# Design review: a nanobody against a DUF465 domain-containing protein

The target is a DUF465 domain-containing protein from Campylobacterales.

Target sequence: MFHEYRDEIKALKNKNPHFNKIFEEHNALDDEISTLETHNADDLKVSTLKKKKLHLKDEIFHMIQEYRAGLI

Starting nanobody, numbered sequentially along the chain: QVQLVESGGALVQPGGSLRLSCAASGFTSGDSIMRWYRQAPGKEREWVAYIRERTGSTSYEDSVKGRFTISRDDARNTVYLQMNSLKPEDTAVYYCAKITYERYRIVQISWGQGTQVTVSS

Modelled complex:
């Protein structure tokens, strides 16, 4: 999914501290969710984290498209 | 169709404050982000701040963080940029833009005409 925009992500992480923060937070949530599902964690906790991850994913992709359009 | 009008640019001394406004007219549908940009003479345009209308999420370029605050007045369909502790380096034409999305695709970009901010003694 993100590999398609690898160059854009690298550039944005370097130039935009907010992008870097939300990208790292997304990856940390991805790892946390994976660990919790492997250990049969509480479904409500996992669902909450997945919702947060989805919101970060939306923002990441919006910033990628804006970068491609020359806006950032 | 969306029209954007910036206002509030002025000449101020270093250390001063200004509030820029970006008033939107017309209807928009979808998920939109309001961004402030600036461009100094002979330099490339750089982003300054944004606010995502759906969530209220904000972000700032490093050189303005802690000095500038972006906010939105939903009732007036207006976005503000409060600029404090202004420096000569902040001298630029400031533009607002509204970027509207459907899913992850940009479907509309609207620009204002810009407002001049000059920080000089």
């Amino acid at each position: 999914m993100f590999h398609e925009y690898r160059d854009e992500i690298k550039a944005l992480k370097n130039k935009n501290p907010h992008f870097n923060k939300i990208f790292e937070e997304h990856n940390a949530l991805d790892d946390e969710i994976s660990t919790l599902e492997t250990h049969n964690a509480d479904d409500l906790k996992v669902s909450t984290l997945k919702k947060k991850k989805l919101h970060l994913k939306d923002e990441i992709f919006h910033m990628i498209q804006e970068y491609r359009a020359g806006l950032i | 169709q969306v029209q954007l009008v910036e206002s509030g640019g002025a000449l101020v001394q270093p250390g001063g404050s200004l509030r820029l406004s970006c008033a939107a007219s017309g209807f928009t549908s979808g998920d939109s982000i309001m961004r402030w940009y600036r461009q100094a003479p002979g330099k490339e345009r750089e982003w300054v701040a944004y606010i995502r209308e759906r969530t209220g999420s904000t972000s700032y370029e490093d050189s303005v963080k802690g000095r500038f605050t972006i906010s939105r007045d939903d009732a007036r369909n207006t976005v503000y940029l409060q600029m404090n502790s202004l420096k000569p380096e902040d001298t630029a034409v400031y533009y607002c833009a509204k970027i509207t999305y459907e899913r992850y695709r940009i479907v509309q970009i609207s620009w204002g005409q810009g407002t001049q901010v000059t920080v000089s003694s």

All structures and binding outcomes here are computed predictions, with no measurements behind them.

## 1. R52Y

R52Y is predicted to tighten the binder's hold relative to the starting design, the first baseline. With arginine at this CDR2 position, the binder has no reliable placement on the target. Tyrosine hydrogen-bonds to target H62 and rests against it, which may help settle the loop on the helix. The variant becomes the baseline.

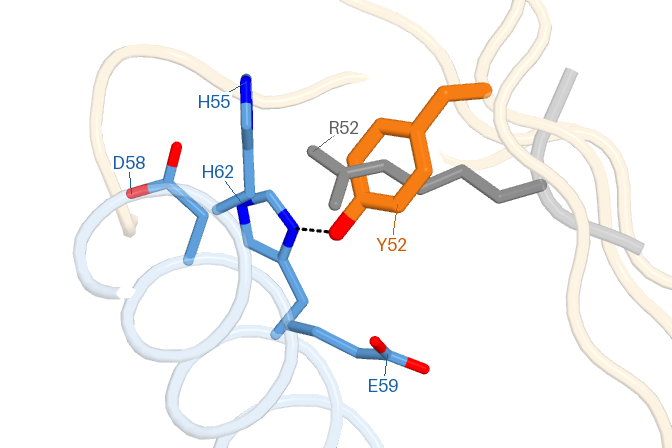
R52Y with target H55, D58, E59 and H62; close-ups show the old side chain in gray, the new in orange and target residues in blue. Here and below, any dashes link polar atoms that lie close in one sampled model; the text follows the consensus of the predictions, so the two can differ.

## 2. Y50R

With Y50R, predicted binding is down against the baseline. Y50 in CDR2 lies against target E59 and hydrogen-bonds to it, whereas the arginine variant cannot be placed with confidence. Arginine could in principle pair with glutamate, so the ring's fit seems to matter more than opposite charge. Y50 stays.

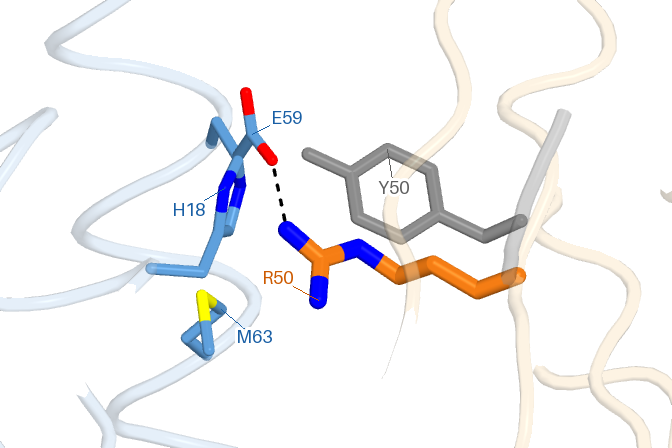
Y50R with target H18, E59 and M63.

## 3. Y101V

Modeling suggests that the binder loses much of its affinity upon Y101V. In CDR3, Y101 leans on target H62 and hydrogen-bonds to that residue's backbone and to target E66. The valine variant has no dependable binding position, perhaps because a short, branched side chain cannot reach as far as the ring. The edit is dropped.

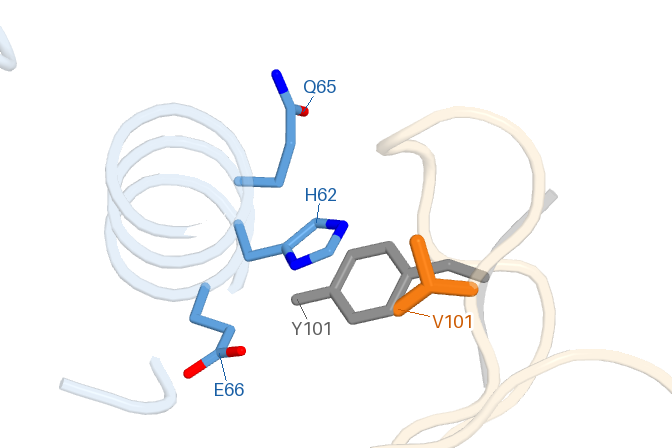
Y101V overlaid on the earlier design's pose, with target H62, Q65 and E66.

## 4. Y104G

The Y104G variant underperforms the baseline in predicted binding. Y104 in CDR3 hydrogen-bonds to target D58 and covers D58, F61 and H62. Glycine removes that side chain and may make the loop more flexible; either could explain why no clear complex emerges. Y104 stays.

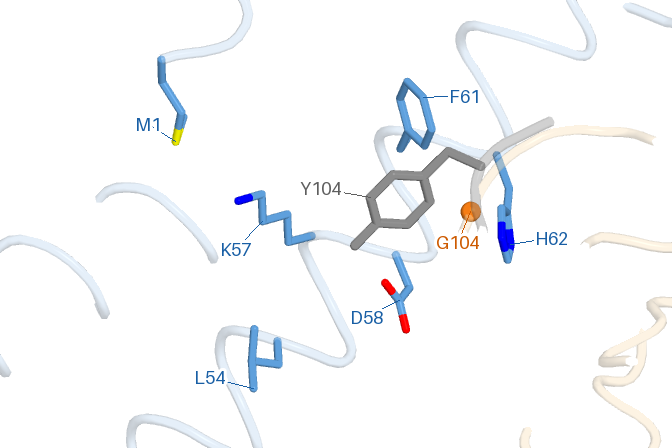
Y104G with target M1, D58, F61 and H62.

## 5. I33R

I33R leaves the predicted hold looser than the baseline's. I33 in CDR1 touches target H62, and with arginine the binder's placement becomes uncertain. Although the target has acidic residues nearby, a long, charged side chain may be hard to accommodate here. The edit is not kept.

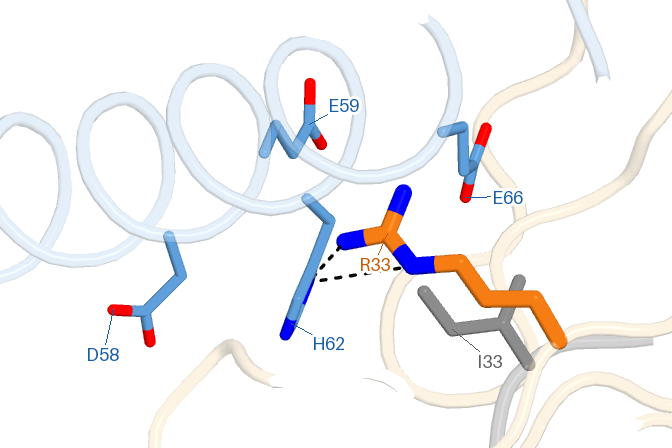
I33R with target D58, E59, H62 and E66.

## 6. I99N

I99N sends predicted binding far below the baseline. I99 in CDR3 sits against target E66 and L71, while the asparagine variant finds no convincing fit. A polar amide is probably a poor partner for the leucine's hydrocarbon surface. I99 stays.

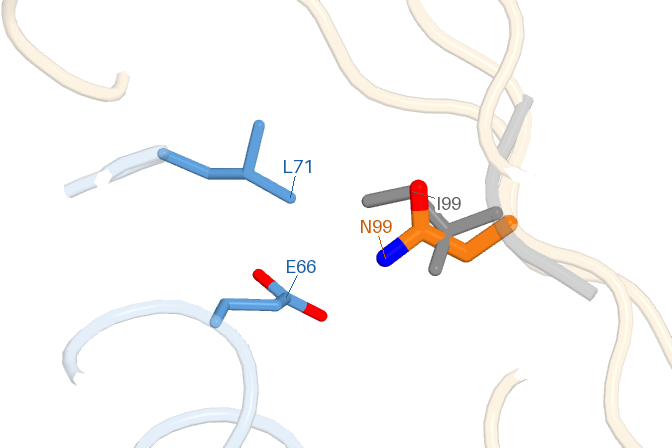
I99N overlaid on the earlier design's pose, with target E66 and L71.

## 7. Y101R

Modeling indicates a large loss of affinity upon Y101R. The edit removes the CDR3 tyrosine that engages target H62 and E66, and no reliable arrangement takes its place. Arginine has length and hydrogen-bond donors, yet fares poorly like valine, suggesting that this position needs an aromatic ring. The baseline is unchanged.

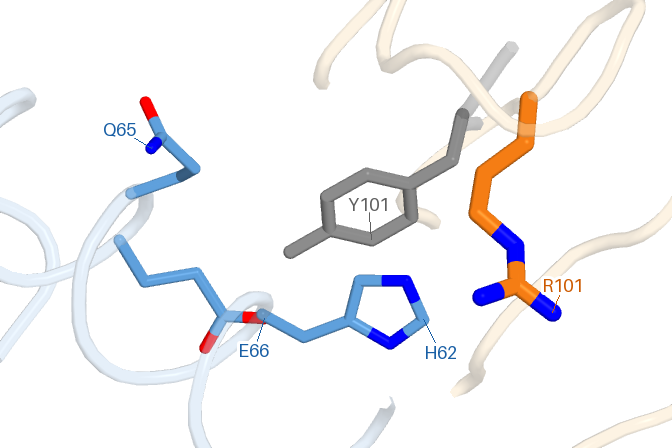
Y101R superimposed on the earlier design's pose, with target H62, Q65 and E66.

## 8. Y104R

The Y104R variant's predicted binding falls short of the baseline. Arginine might have replaced the tyrosine's hydrogen bond to target D58 with a salt bridge, but the complex is too uncertain to assign contacts. Together with the glycine result, this suggests that the CDR3 ring's contact with target F61 and H62 matters. The edit is dropped.

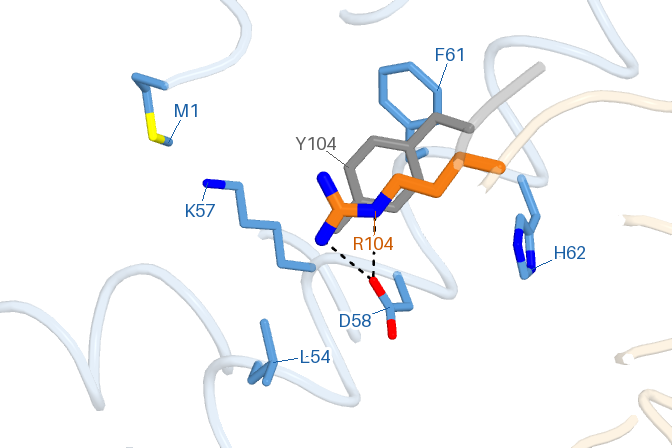
Y104R with target M1, D58, F61 and H62.

## 9. Y101F

Y101F leaves the predicted hold far tighter than the baseline's. Phenylalanine keeps the ring against target H62 but gives up the hydrogen bonds to the H62 backbone and E66. The ring therefore appears to be the useful part, while the hydroxyl may constrain the fit or cost more to bury than its bonds repay.

Elsewhere, binder D31 comes against target H62 and near the like-charged D58, and binder I33 moves from H62 to E66. Binder W47 leaves target H18, and binder Y52 loses its hydrogen bond to H62. The baseline now carries R52Y+Y101F.

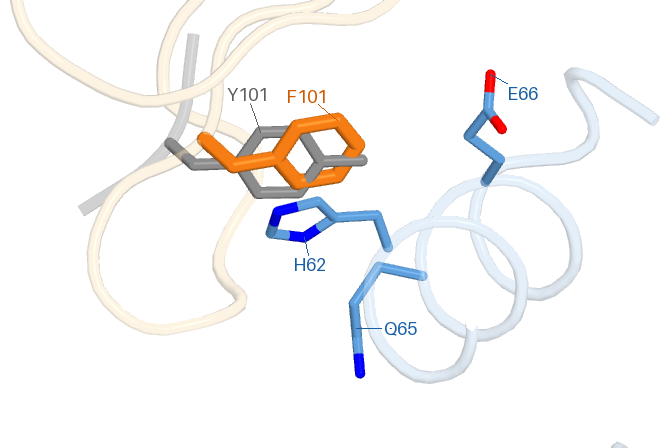
Y101F with target H62, Q65 and E66.

## 10. Y52K

With Y52K, predicted binding is sharply down. The CDR2 tyrosine lies across target E59 and H62; lysine instead forms a salt bridge with target D58. Binder D31, I33 and R35 lose contact with target H62, E66 and I72, respectively, while binder W47, I99 and W111 pick up H18, E66 and L71. These gains apparently cannot make up for the missing ring and its disturbed surroundings. Y52 stays.

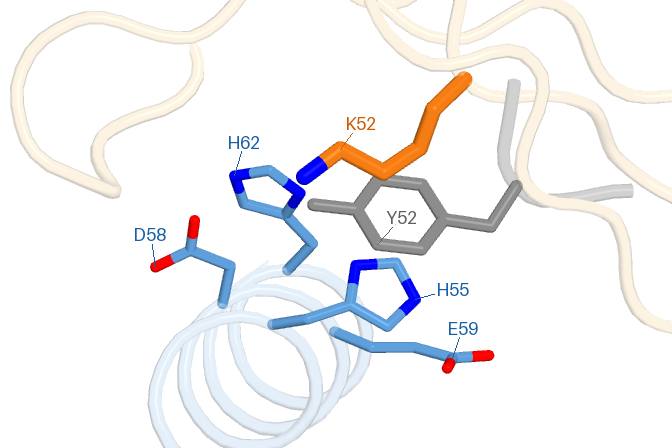
Y52K with target H55, D58, E59 and H62.

## 11. Y52S

Modeling suggests that the binder loses affinity upon Y52S. Serine makes no lasting contact where tyrosine met target E59 and H62, and the binder shifts. Its D31 leaves target D58 and H62, its I33 moves from E66 to H62, its Y37 hydrogen-bonds to E66, and its W47 meets H18. Lost ring packing is the likely cost, though the contacts do not explain why serine is less harmful than lysine. The edit is dropped.

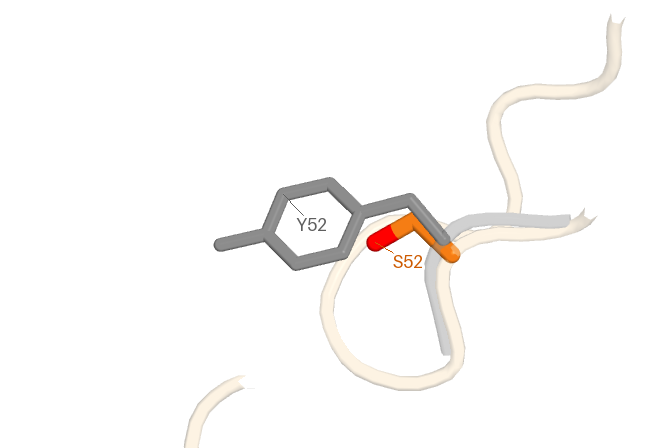
Y52S with the old binder overlaid on the new pose and no target residue near enough to draw.

## 12. D31H+Y104V

The D31H+Y104V variant greatly underperforms the baseline in predicted binding. In CDR1, D31 touches and hydrogen-bonds to target H62 while sitting near the like-charged D58. In CDR3, Y104 bonds to target D58 and lies over D58, F61 and H62. The variant has no well-defined pose. Losing Y104 plausibly contributes, given the earlier edits there, but the effect of D31H cannot be separated. Neither is kept.

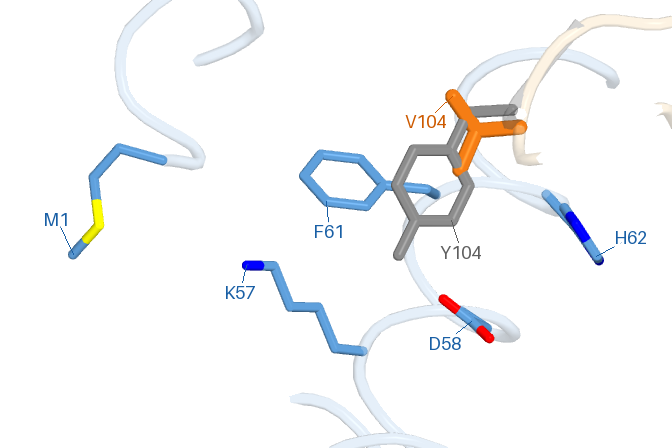
Y104V with target M1, K57, D58, F61 and H62.

## 13. I99R

I99R is predicted to leave the hold far looser than the baseline's. Isoleucine here contacts target L71, whereas the arginine variant cannot be reliably positioned. As with asparagine, the result suggests that this part of CDR3 needs a nonpolar side chain. I99 stays.

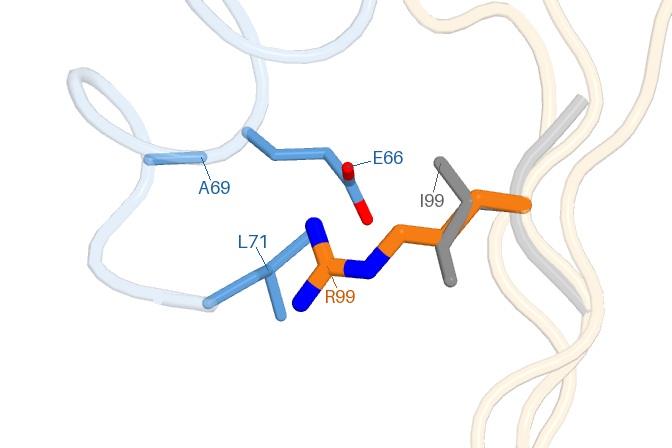
I99R overlaid on the earlier design's pose, with target E66, A69 and L71.

## 14. F101I+I109T

F101I+I109T takes predicted binding steeply down from the baseline. Both positions are in CDR3, with F101 against target H62 and I109 against target L71; after the edits, the binding geometry is unresolved. The loss fits a need for a ring at 101, but a smaller, more polar neighbor for L71 could also contribute. Both edits are dropped.

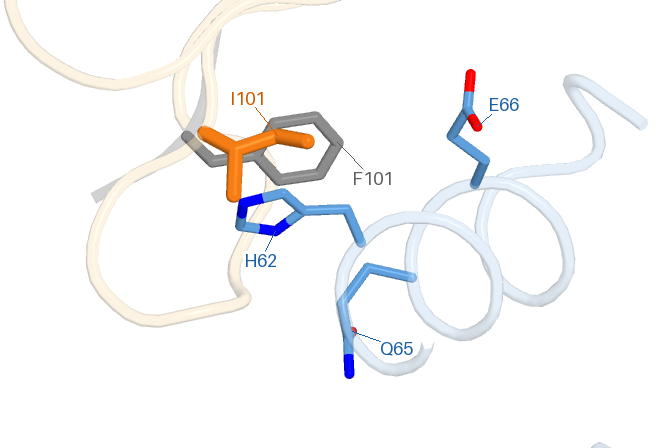
F101I superimposed on the earlier design's pose, with target H62, Q65 and E66.

## 15. Y52W

Modeling points to a large affinity loss upon Y52W. Tyrosine fits against target E59 and H62, but tryptophan yields no trustworthy complex. Aromatic character alone seems insufficient at this CDR2 position, where the larger double ring may not fit. Y52 stays.

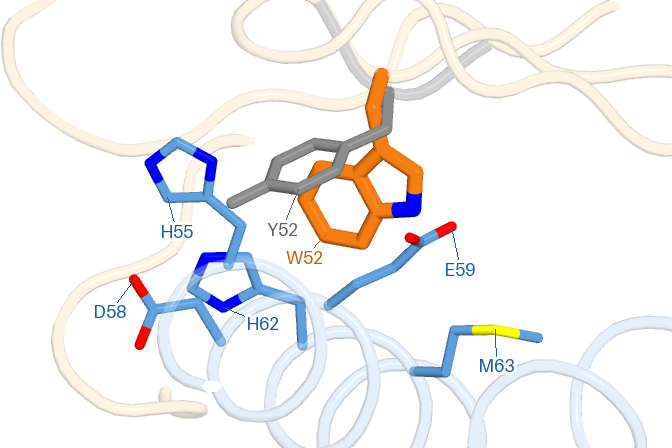
Y52W overlaid on the earlier design's pose, with target H55, D58, E59, H62 and M63.

## 16. T28I+I33T

The T28I+I33T variant outperforms the baseline in predicted binding. Both edits are in CDR1, where position 28 makes no persistent target contact before or after. I33 only touches target E66, whereas threonine hydrogen-bonds to it, a natural pairing of hydroxyl and carboxylate. Binder F101 also gains packing against E66 as binder R35 loses it. The new bond is a plausible contributor, but neither edit is tested alone, so the gain belongs to the pair. Both join the baseline.

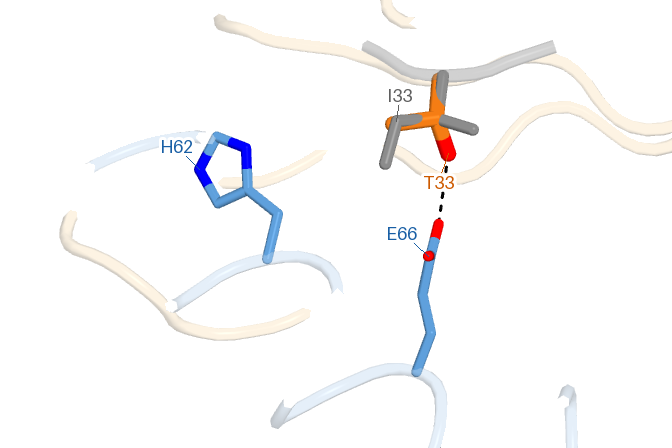
I33T with target H62 and E66.

## 17. D31I+R54P

D31I+R54P leaves the predicted hold looser than the baseline's. In CDR1, isoleucine keeps the contact with target H62 and removes a negative charge near target D58. In CDR2, proline gives up R54's salt bridge and packing with D58 and makes no stable contact. Binder Y52 gains a hydrogen bond to H62, and binder Y104 settles against the same histidine. Losing the salt bridge, or constraining the loop with proline, may outweigh the relief of repulsion, but the two edits are not separated. Neither is kept.

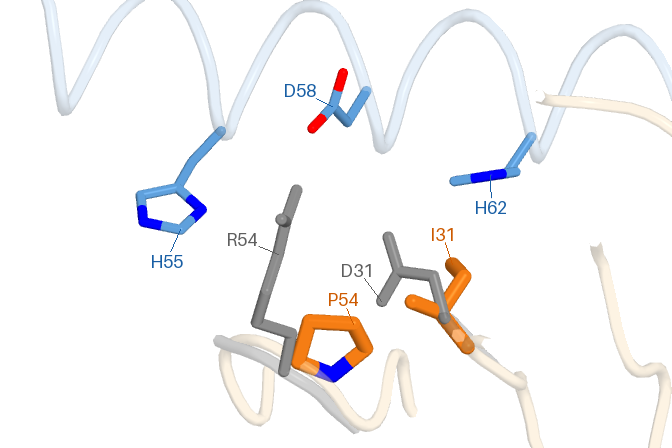
D31I+R54P with target H55, D58 and H62.

## The resulting design

The best design is variant 16, carrying T28I+I33T+R52Y+Y101F. It is predicted to bind far better than the start, with a confidently modeled interface.

Final sequence: QVQLVESGGALVQPGGSLRLSCAASGFISGDSTMRWYRQAPGKEREWVAYIYERTGSTSYEDSVKGRFTISRDDARNTVYLQMNSLKPEDTAVYYCAKITFERYRIVQISWGQGTQVTVSS

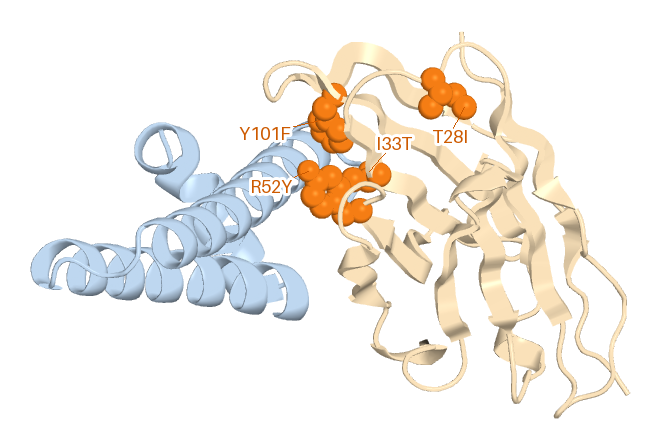
The final complex, with the target in pale blue, the binder in pale orange and side chains that differ from the start as orange spheres.

## What this target wants from a binder

The predictions favor single aromatic rings along the target helix from D58 to E66. On the binder, that means phenylalanine at 101 against H62 and E66, and tyrosines at 52 against E59 and H62, at 50 against H18, E59 and M63, and at 104 against M1, D58 and F61. They also favor nonpolar isoleucine at 99 beside target L71.

Polar partners surround these rings in the best model: binder T33 hydrogen-bonds to target E66, while binder R35 and R54 form salt bridges with E66 and D58, respectively. No variant isolates their individual contributions.

The predictions argue against adding positive charge simply because the helix is acidic: arginine at binder 33, 50, 52, 99, 101 or 104 and lysine at 52 all fare worse. They also disfavor small side chains in place of the rings at 52, 101 and 104, tryptophan at 52, a polar residue at 99, and a hydroxyl on the ring at 101.